Engineer: The target is sulfurtransferase complex subunit TusD, from Pseudomonadota.

Target sequence: MKLAIMVNGDPFTHQAAGTAYHFSRAALQKGHEILRVFFYHNGVHAGTRLNVAPQDESDLPGLWHELGAQYGLDLAVCVSAAQRRGVLDSREAQRHGKDGDNLAPGFRIAGLGQLIEAGIDAERLVVFGD

Starting minibinder: MRVEETIRENADGSVTLTFYAESFKEPVVVRFYTPDGKGSIADLMELIAILREVLAEEARRLQ

Predicted structure:
């Protein structure tokens, strides 16, 4: 089955963000296809490389990168939601006159239209969190 | 640890599941859309079964 995934919850404080990762991994292991994982609202924090997870907690940004590398996932971070929350790639940082960037490996900045595109192309869209 | 759930069909034809457990930080809300409205019930039930298994494991891990 072809899936699109939308993640709205913060990976550090919201239960649904962890659920989204584990669901995606389980779906891939069962042979389903994930066309795109789209990170929106507070979900954009999954795309930071500057988080520090306590030793006894999961590093969801790292887990998403690892899963994306394993299955060739398209991990898209909403550009407007990311800008509002201080998540930038090098191009966005330069464009806005910032002295640093923090987008993690395996993620890309994308417009909301790419969620809509994935939703049209997928058989199911699964949305985690409000 | 027991995981409880509710299921709601929304006006747009999407289905929302909400999962509760004492070990969860907050209820987990998951919404399933069929973009063209043509998705099969069998496919939906398979995705829900995966979700149920994932959340049961999460509830056990969090204790």
């Amino acid at each position: 089955m072809k899936l699109a995934i939308m993640v709205n919850g913060d990976p550090f404080t919201h239960q649904a963000a962890g659920t989204a990762y584990h669901f995606s991994r389980a779906a891939l292991q069962k042979g389903h296809e994930i066309l795109r994982v789209f990170f929106y609202h507070n979900g954009v924090h999954a795309g930071t490389r500057l988080n520090v997870a306590p030793q006894d907690e999961s590093d969801l940004p790292g887990l998403w990168h690892e899963l994306g590398a394993q299955y060739g996932l398209d991990l898209a971070v909403c550009v407007s939601a990311a800008q509002r929350r201080g998540v930038l790639d090098s191009r966005e940082a330069q464009r806005h006159g910032k002295d640093g960037d923090n987008l993690a490996p395996g993620f890309r900045i994308a417009g909301l239209g790419q969620l809509i595109e994935a939703g049209i192309d997928a058989e199911r869209l699964v949305v985690f969190g409000d | 640890m027991r995981v409880e759930e509710t299921i709601r069909e929304n006006a747009d034809g999407s289905v929302t599941l909400t999962f509760y457990a004492e070990s969860f930080k907050e209820p987990v809300v998951v919404r399933f859309y069929t973009p063209d409205g043509k998705g099969s019930i069998a496919d939906l039930m398979e995705l829900i079964a995966i979700l149920r298994e994932v959340l049961a494991e999460e509830a056990r891990r969090l204790q």

Analyst: All structures and outcomes here come from computation, not experiment.

Engineer: The starting design is our reference. Its Ser40 makes a backbone hydrogen bond to the target's Arg124. Any binding benefit from Ser40 to Thr?

Analyst: No predicted benefit, no harm. Thr keeps the bond, presumably because it doesn't involve the side chain. The reference changes only when a variant beats it.

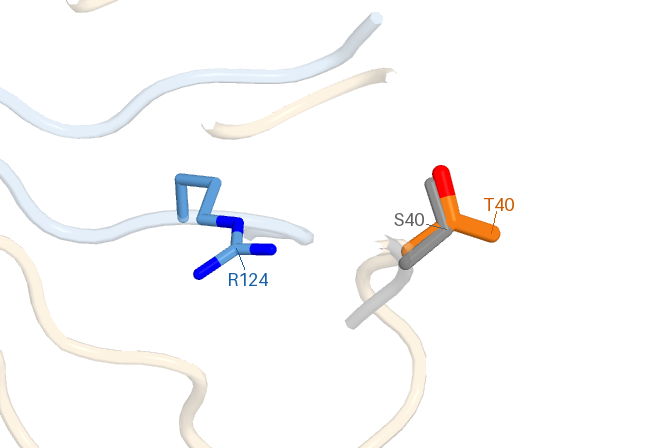
Ser40 to Thr beside Arg124, with the old side chain gray, the new one orange and target residues blue. Dashes in these pictures mark polar contacts in a single prediction; only those that persist from model to model count as bonds in the text.

Engineer: Leu51, in the binder's helix, rests against the target's Phe23. Does Leu51 to His disrupt association?

Analyst: Yes, predicted association suffers. His reaches target Phe128 as well as Phe23, but a polar ring probably suits this greasy patch less than leucine does.

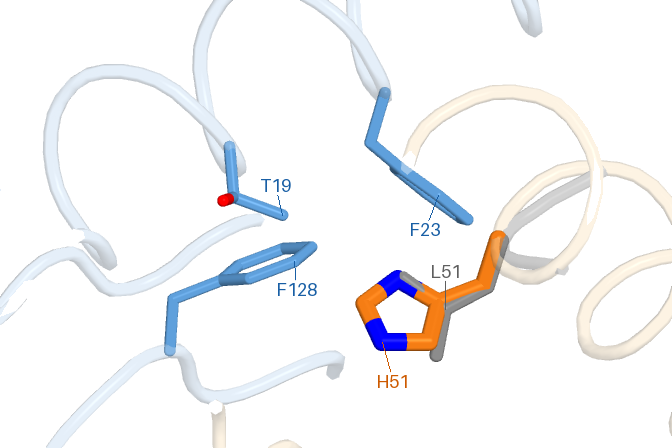
Leu51 to His among target Thr19, Phe23 and Phe128.

Engineer: Binder loop residue Lys25 hydrogen-bonds to target Phe12 and Gln15. Strand residues Val29 and Tyr33 pair with target Gly129 and Leu125, Tyr33 also touching Val127, while helical Arg61 grazes target His22. What's the likely effect of Lys25 to Pro, Val29 to Thr, Tyr33 to Ile and Arg61 to Ala?

Analyst: Likely no real change. Pro25 loses both bonds, Ile33 leaves Val127 and Ala61 has no lasting contact. The backbone strand pairing survives, which may explain the tolerance.

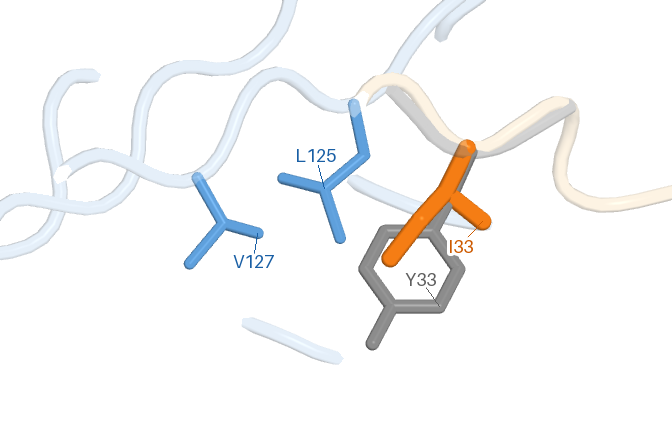
Tyr33 to Ile beside target Leu125 and Val127.

Engineer: Binder loop residue Phe24 touches target Gln15, and helical Leu47 nestles among target Met1, Leu3, Phe23 and Arg124. Is binding better or worse after Phe24 to Trp, Tyr33 to Phe, Leu47 to His and Arg61 to Ala?

Analyst: Far worse, by prediction. The swapped aromatics keep their contacts, and His47 adds hydrogen bonds to target His32 and Arg124. Burying a polar ring in that largely hydrophobic pocket could be the cost, though it isn't isolated.

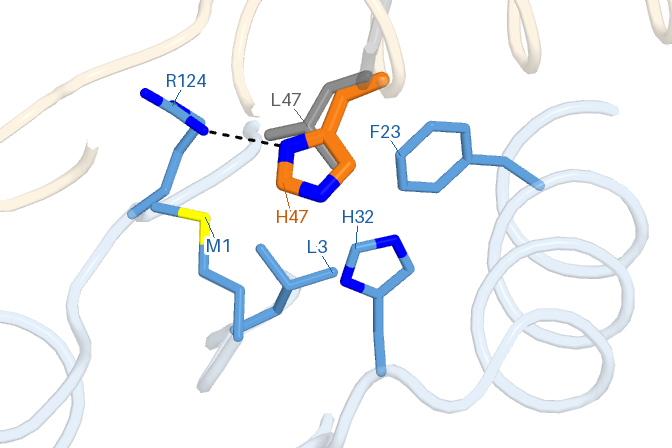
Leu47 to His among target Met1, Leu3, Phe23, His32 and Arg124.

Engineer: Thr34, in a binder loop, hydrogen-bonds to target Arg124. I need something at least as good as the reference. Does Thr34 to Asp clear that bar?

Analyst: Yes, and it is predicted to surpass it, becoming the new reference. Asp lies against Arg124 without the hydrogen bond. Opposite charges may help, but no salt bridge appears, so the contacts don't settle why.

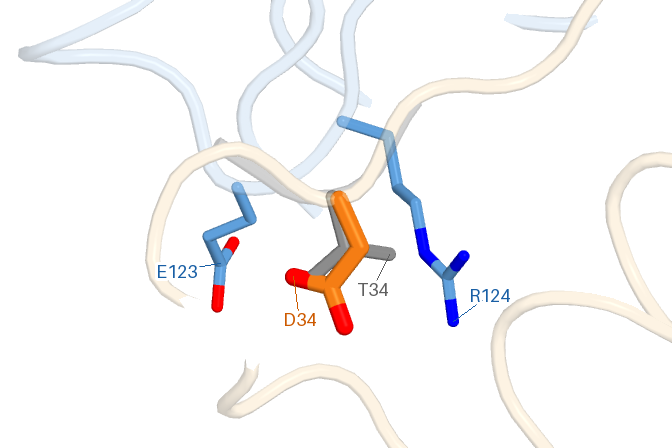
Thr34 to Asp near target Glu123 and Arg124.

Engineer: Binder Ser40 still bonds to target Arg124. Would Ser40 to Thr be preferred over this new reference?

Analyst: No, neither is expected to bind better. The backbone bond persists.

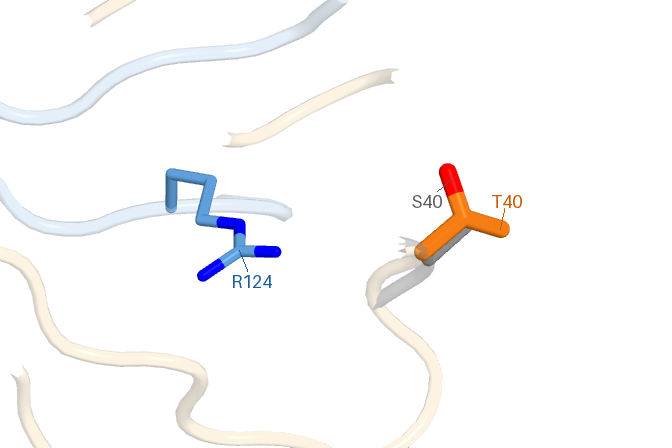
Ser40 to Thr beside target Arg124.

Engineer: Beyond the binder's Tyr33, loop residue Pro35 touches target Gly119 and Asp36 skims target Ile120. Helical Asp43 meets target Met1. Any benefit from Tyr33 to Ile, Pro35 to Ile, Asp36 to Leu and Asp43 to Ser?

Analyst: Yes, a predicted benefit, and all four enter the reference. Ile35 and Leu36 both settle against Ile120, and Ser43 hydrogen-bonds to target Glu123 and Arg124. Ile33 gives up target Val127, and Asp34 loosens from Arg124. Covering hydrophobic Ile120 plausibly helps, but no single substitution can take the credit.

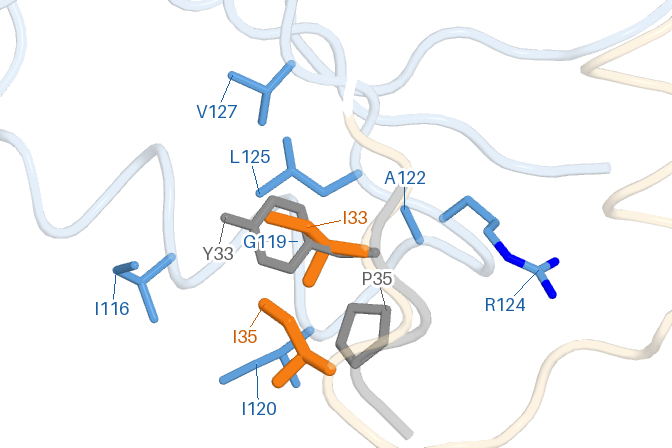
Tyr33 to Ile and Pro35 to Ile near target Gly119, Ile120, Leu125 and Val127.

Engineer: With that loop rebuilt, binder Ser40 retains its bond to target Arg124. Does Ser40 to Thr disrupt association now?

Analyst: No, modelled association is unaffected, and the bond holds again.

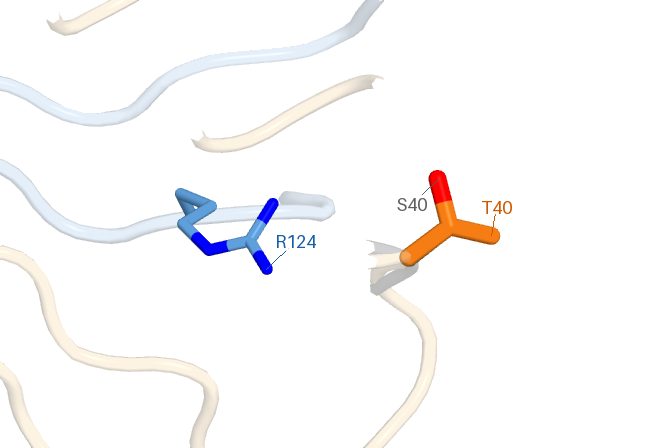
Ser40 to Thr next to target Arg124.

Engineer: In the binder, loop residue Ser23 has no stable contact, Ile33 pairs with target Leu125, Asp34 brushes target Glu123 and Arg124, and Ile35 covers target Gly119 and Ile120. What should I expect from Ser23 to Gly, Ile33 to Tyr, Asp34 to Ser and Ile35 to Pro?

Analyst: Likely no real change. Pro35 loses Ile120, but Tyr33 regains target Val127, Ser34 bonds to Glu123's backbone, and the backbone of binder Gly39 bonds to Arg124. These shifts may offset one another.

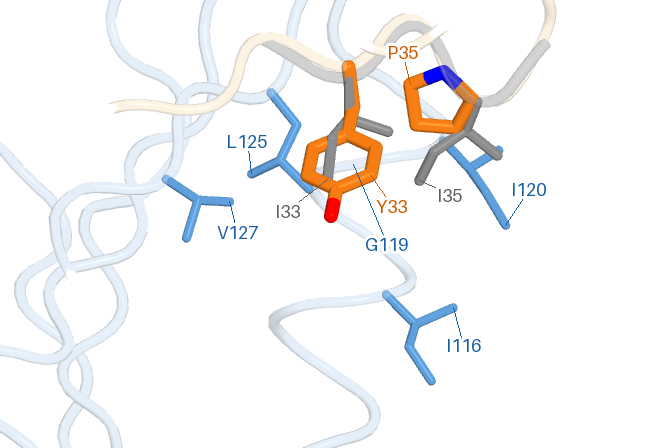
Ile33 to Tyr and Ile35 to Pro near target Gly119, Ile120, Leu125 and Val127.

Engineer: Binder Arg61 only grazes target His22. Better or worse after Arg61 to Ala alone?

Analyst: Neither, predicted binding is similar. That marginal contact goes, while binder Glu58 engages target Thr19 and His22 more closely.

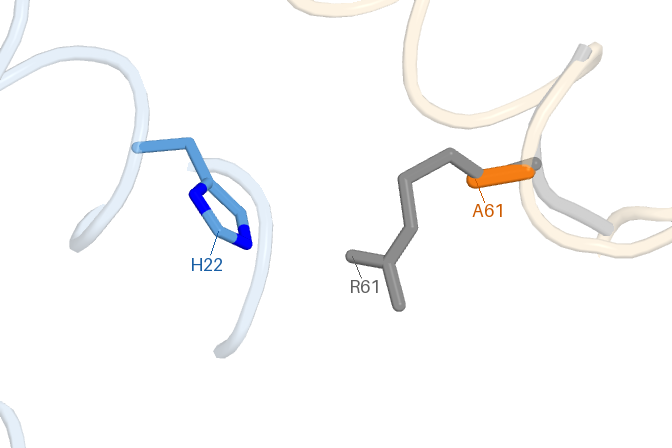
Arg61 to Ala near target His22.

Engineer: Glu9, on the binder's first strand, has no regular target partner. Does Glu9 to Arg at least equal the reference?

Analyst: Yes, it is predicted to match it. Arg finds no partner either, which probably makes the charge reversal harmless.

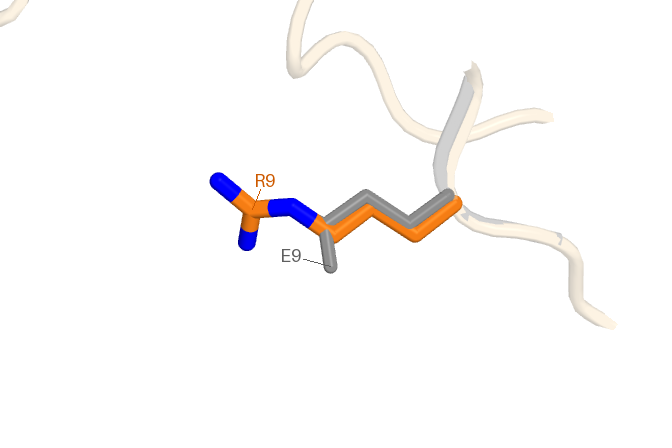
Glu9 to Arg, with no target residue close enough to draw.

Engineer: Back to binder Arg61, at the edge of target His22. Would Arg61 to Glu be preferred?

Analyst: No, neither has a computed advantage. Like Ala, Glu makes no lasting contact, suggesting this position contributes little.

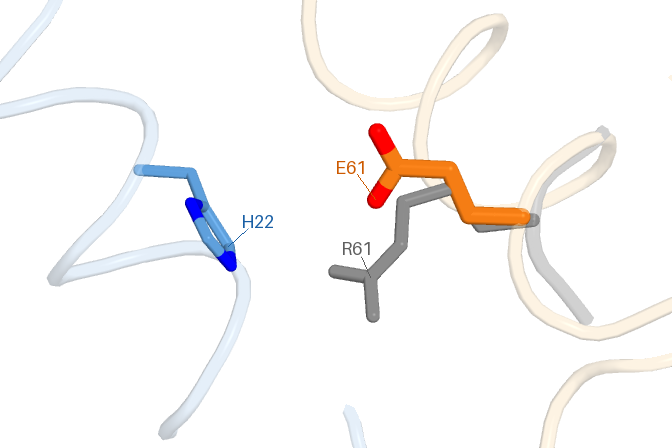
Arg61 to Glu near target His22.

Engineer: Binder Gly39, like Asp34 in the same loop, lightly touches target Glu123 and Arg124. Any benefit from Asp34 to Ser, Ile35 to Pro, Gly39 to Ala and Ser40 to Thr?

Analyst: None, the set is a predicted liability. Ala39 presses on Arg124, Pro35 loses target Ile120, and binder Ser43 loses both hydrogen bonds. The loop may need glycine's small size or flexibility. However, the earlier tolerated round with Ser34 and Pro35 also had Tyr33, so Ala39 can't be singled out.

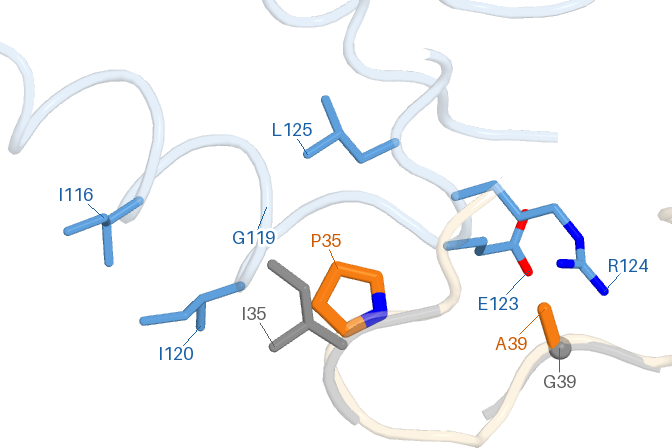
Ile35 to Pro and Gly39 to Ala near target Gly119, Ile120, Glu123 and Arg124.

Engineer: Binder Ser43 touches target Met1 and bonds to Glu123 and Arg124. Does Ser43 to Asp disrupt association?

Analyst: No, predicted association is unaffected, although both bonds vanish and Asp sits near the like-charged Glu123. Ser43 therefore seems unnecessary for the earlier gain.

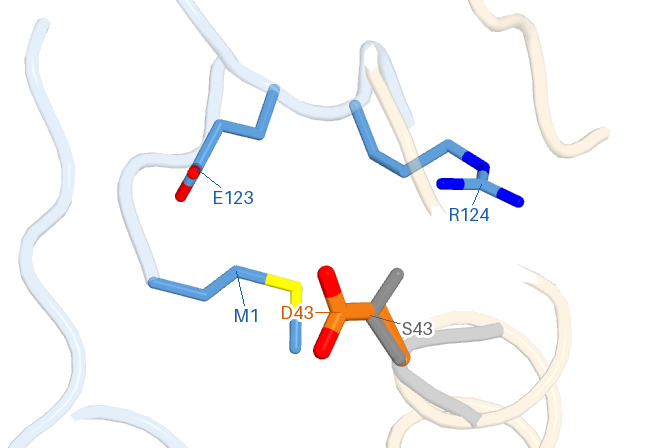
Ser43 to Asp among target Met1, Glu123 and Arg124.

Engineer: Glu53, on the binder's helix, just reaches target Lys30. What's the likely effect of Glu53 to Gly?

Analyst: Likely little change. The contact disappears, but it is probably too slight to matter.

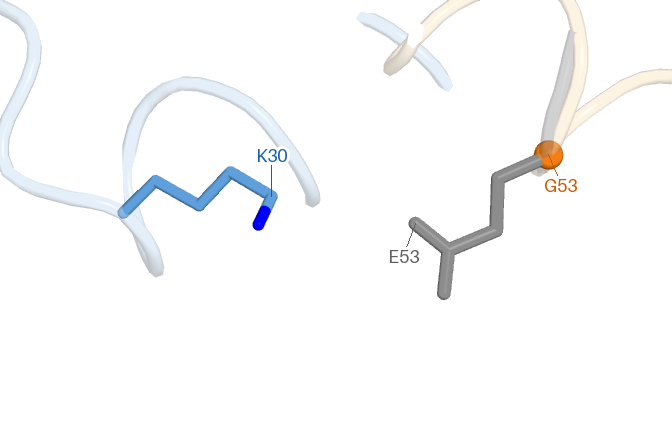
Glu53 to Gly near target Lys30.

Engineer: Along the binder's strand, Arg31 and Ile33 pair with target Val127 and Leu125, and Phe32 leans on target Val126. Binder Leu47 fills the pocket by target Leu3. Better or worse after Arg31 to Gln, Phe32 to Gln, Ile33 to Tyr and Leu47 to Glu?

Analyst: Worse, the predictions say. The pairing holds, but Gln32 hardly reaches Val126, and Glu47 loses Leu3 while forming a salt bridge with target Arg124. Lost hydrophobic packing may outweigh that bridge, though the individual effects aren't separated.

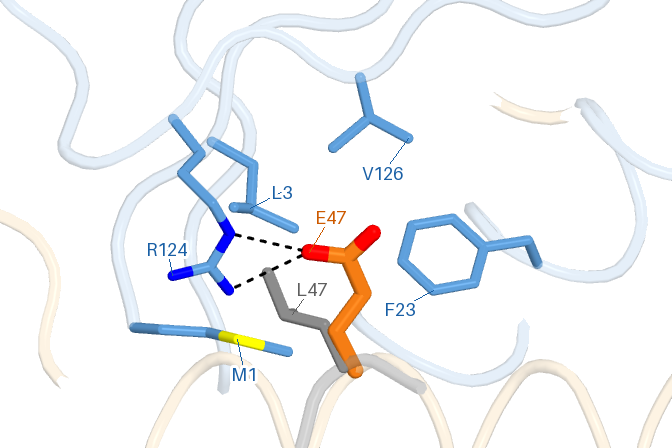
Leu47 to Glu among target Met1, Leu3, Phe23, Arg124 and Val126.

Engineer: Val54, on the binder's helix, contacts target His22. Does Val54 to Gln meet the reference's standard?

Analyst: Yes, it is a predicted match. Gln keeps His22 and adds target Ala26, so this site appears to accept a longer, polar side chain.

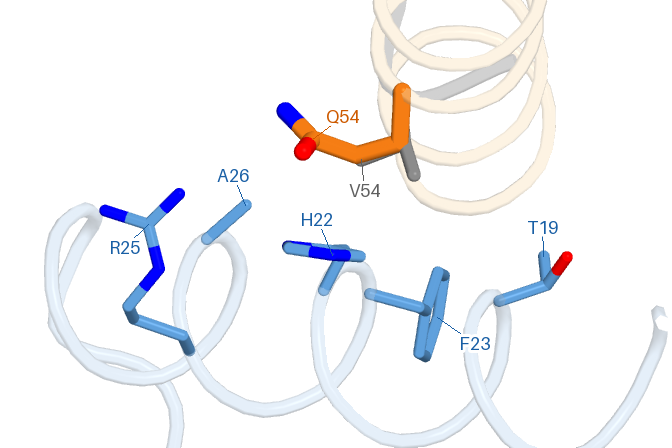
Val54 to Gln near target His22, Phe23 and Ala26.

Engineer: A helical turn away, binder Ile50 lies against target Phe23 and Lys30. Would Ile50 to Ser be preferred?

Analyst: No, neither is predicted to bind better. Ser trades that packing for a hydrogen bond to Lys30, perhaps compensating, although binder Glu46 also loses its bond to target His32.

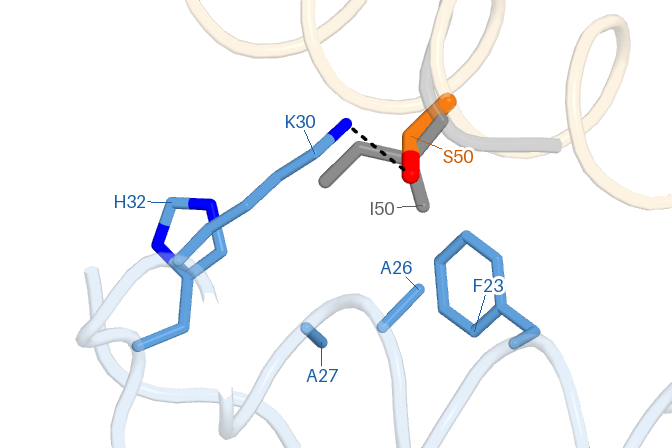
Ile50 to Ser near target Phe23, Lys30 and His32.

Engineer: Binder Lys25 now bonds only to target Gln15, through its own backbone. Any benefit from Lys25 to Arg?

Analyst: No benefit or harm is predicted. Arg keeps that bond, adds one to the backbone of target Phe12 and touches Thr13. With Pro also tolerated in a combination, this side chain seems unimportant.

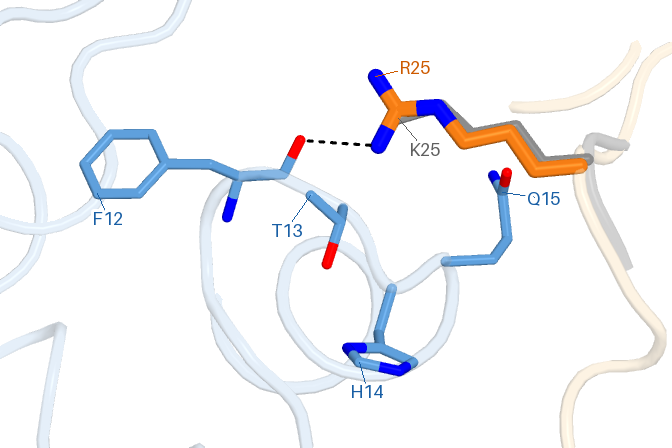
Lys25 to Arg beside target Phe12, Thr13, His14 and Gln15.

Engineer: Which design comes out best?

Analyst: The one carrying Tyr33 to Ile, Thr34 to Asp, Pro35 to Ile, Asp36 to Leu and Asp43 to Ser. It is predicted to bind better than the start, with a confidently modelled interface.

Final sequence: MRVEETIRENADGSVTLTFYAESFKEPVVVRFIDILGKGSIASLMELIAILREVLAEEARRLQ

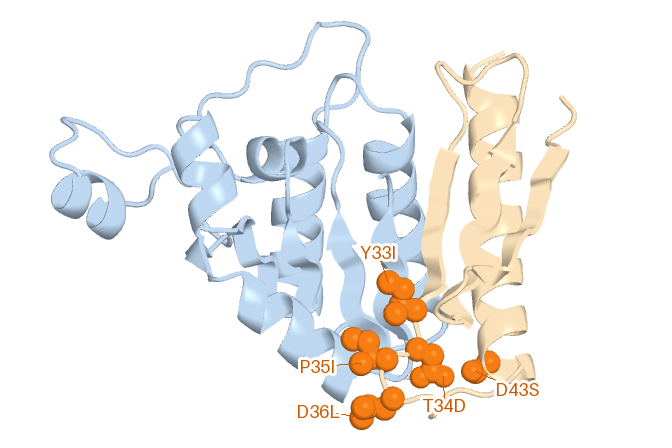
The final complex, with the target pale blue, the binder pale orange and side chains that differ from the start as orange spheres.

Engineer: What does this target want from a binder?

Analyst: The predictions favor a strand whose backbone at positions 29, 31 and 33 pairs with target Gly129, Val127 and Leu125, with hydrophobic Val30 and Phe32 against target Phe128 and Val126. On the binder's helix, they favor leucines at 47 and 51 around target Phe23. In the connecting loop, they favor Asp over Thr at 34 and, on evidence from combined substitutions, hydrophobic residues at 35 and 36 over target Ile120.

Binder positions 9, 25, 40, 43, 50, 53, 54 and 61 tolerate the single substitutions tried. Avoid His at 51, and be wary of polar residues at 32 or 47 and Ala at 39, each seen only in losing combinations. Extra hydrogen bonds or a salt bridge don't by themselves improve predicted binding.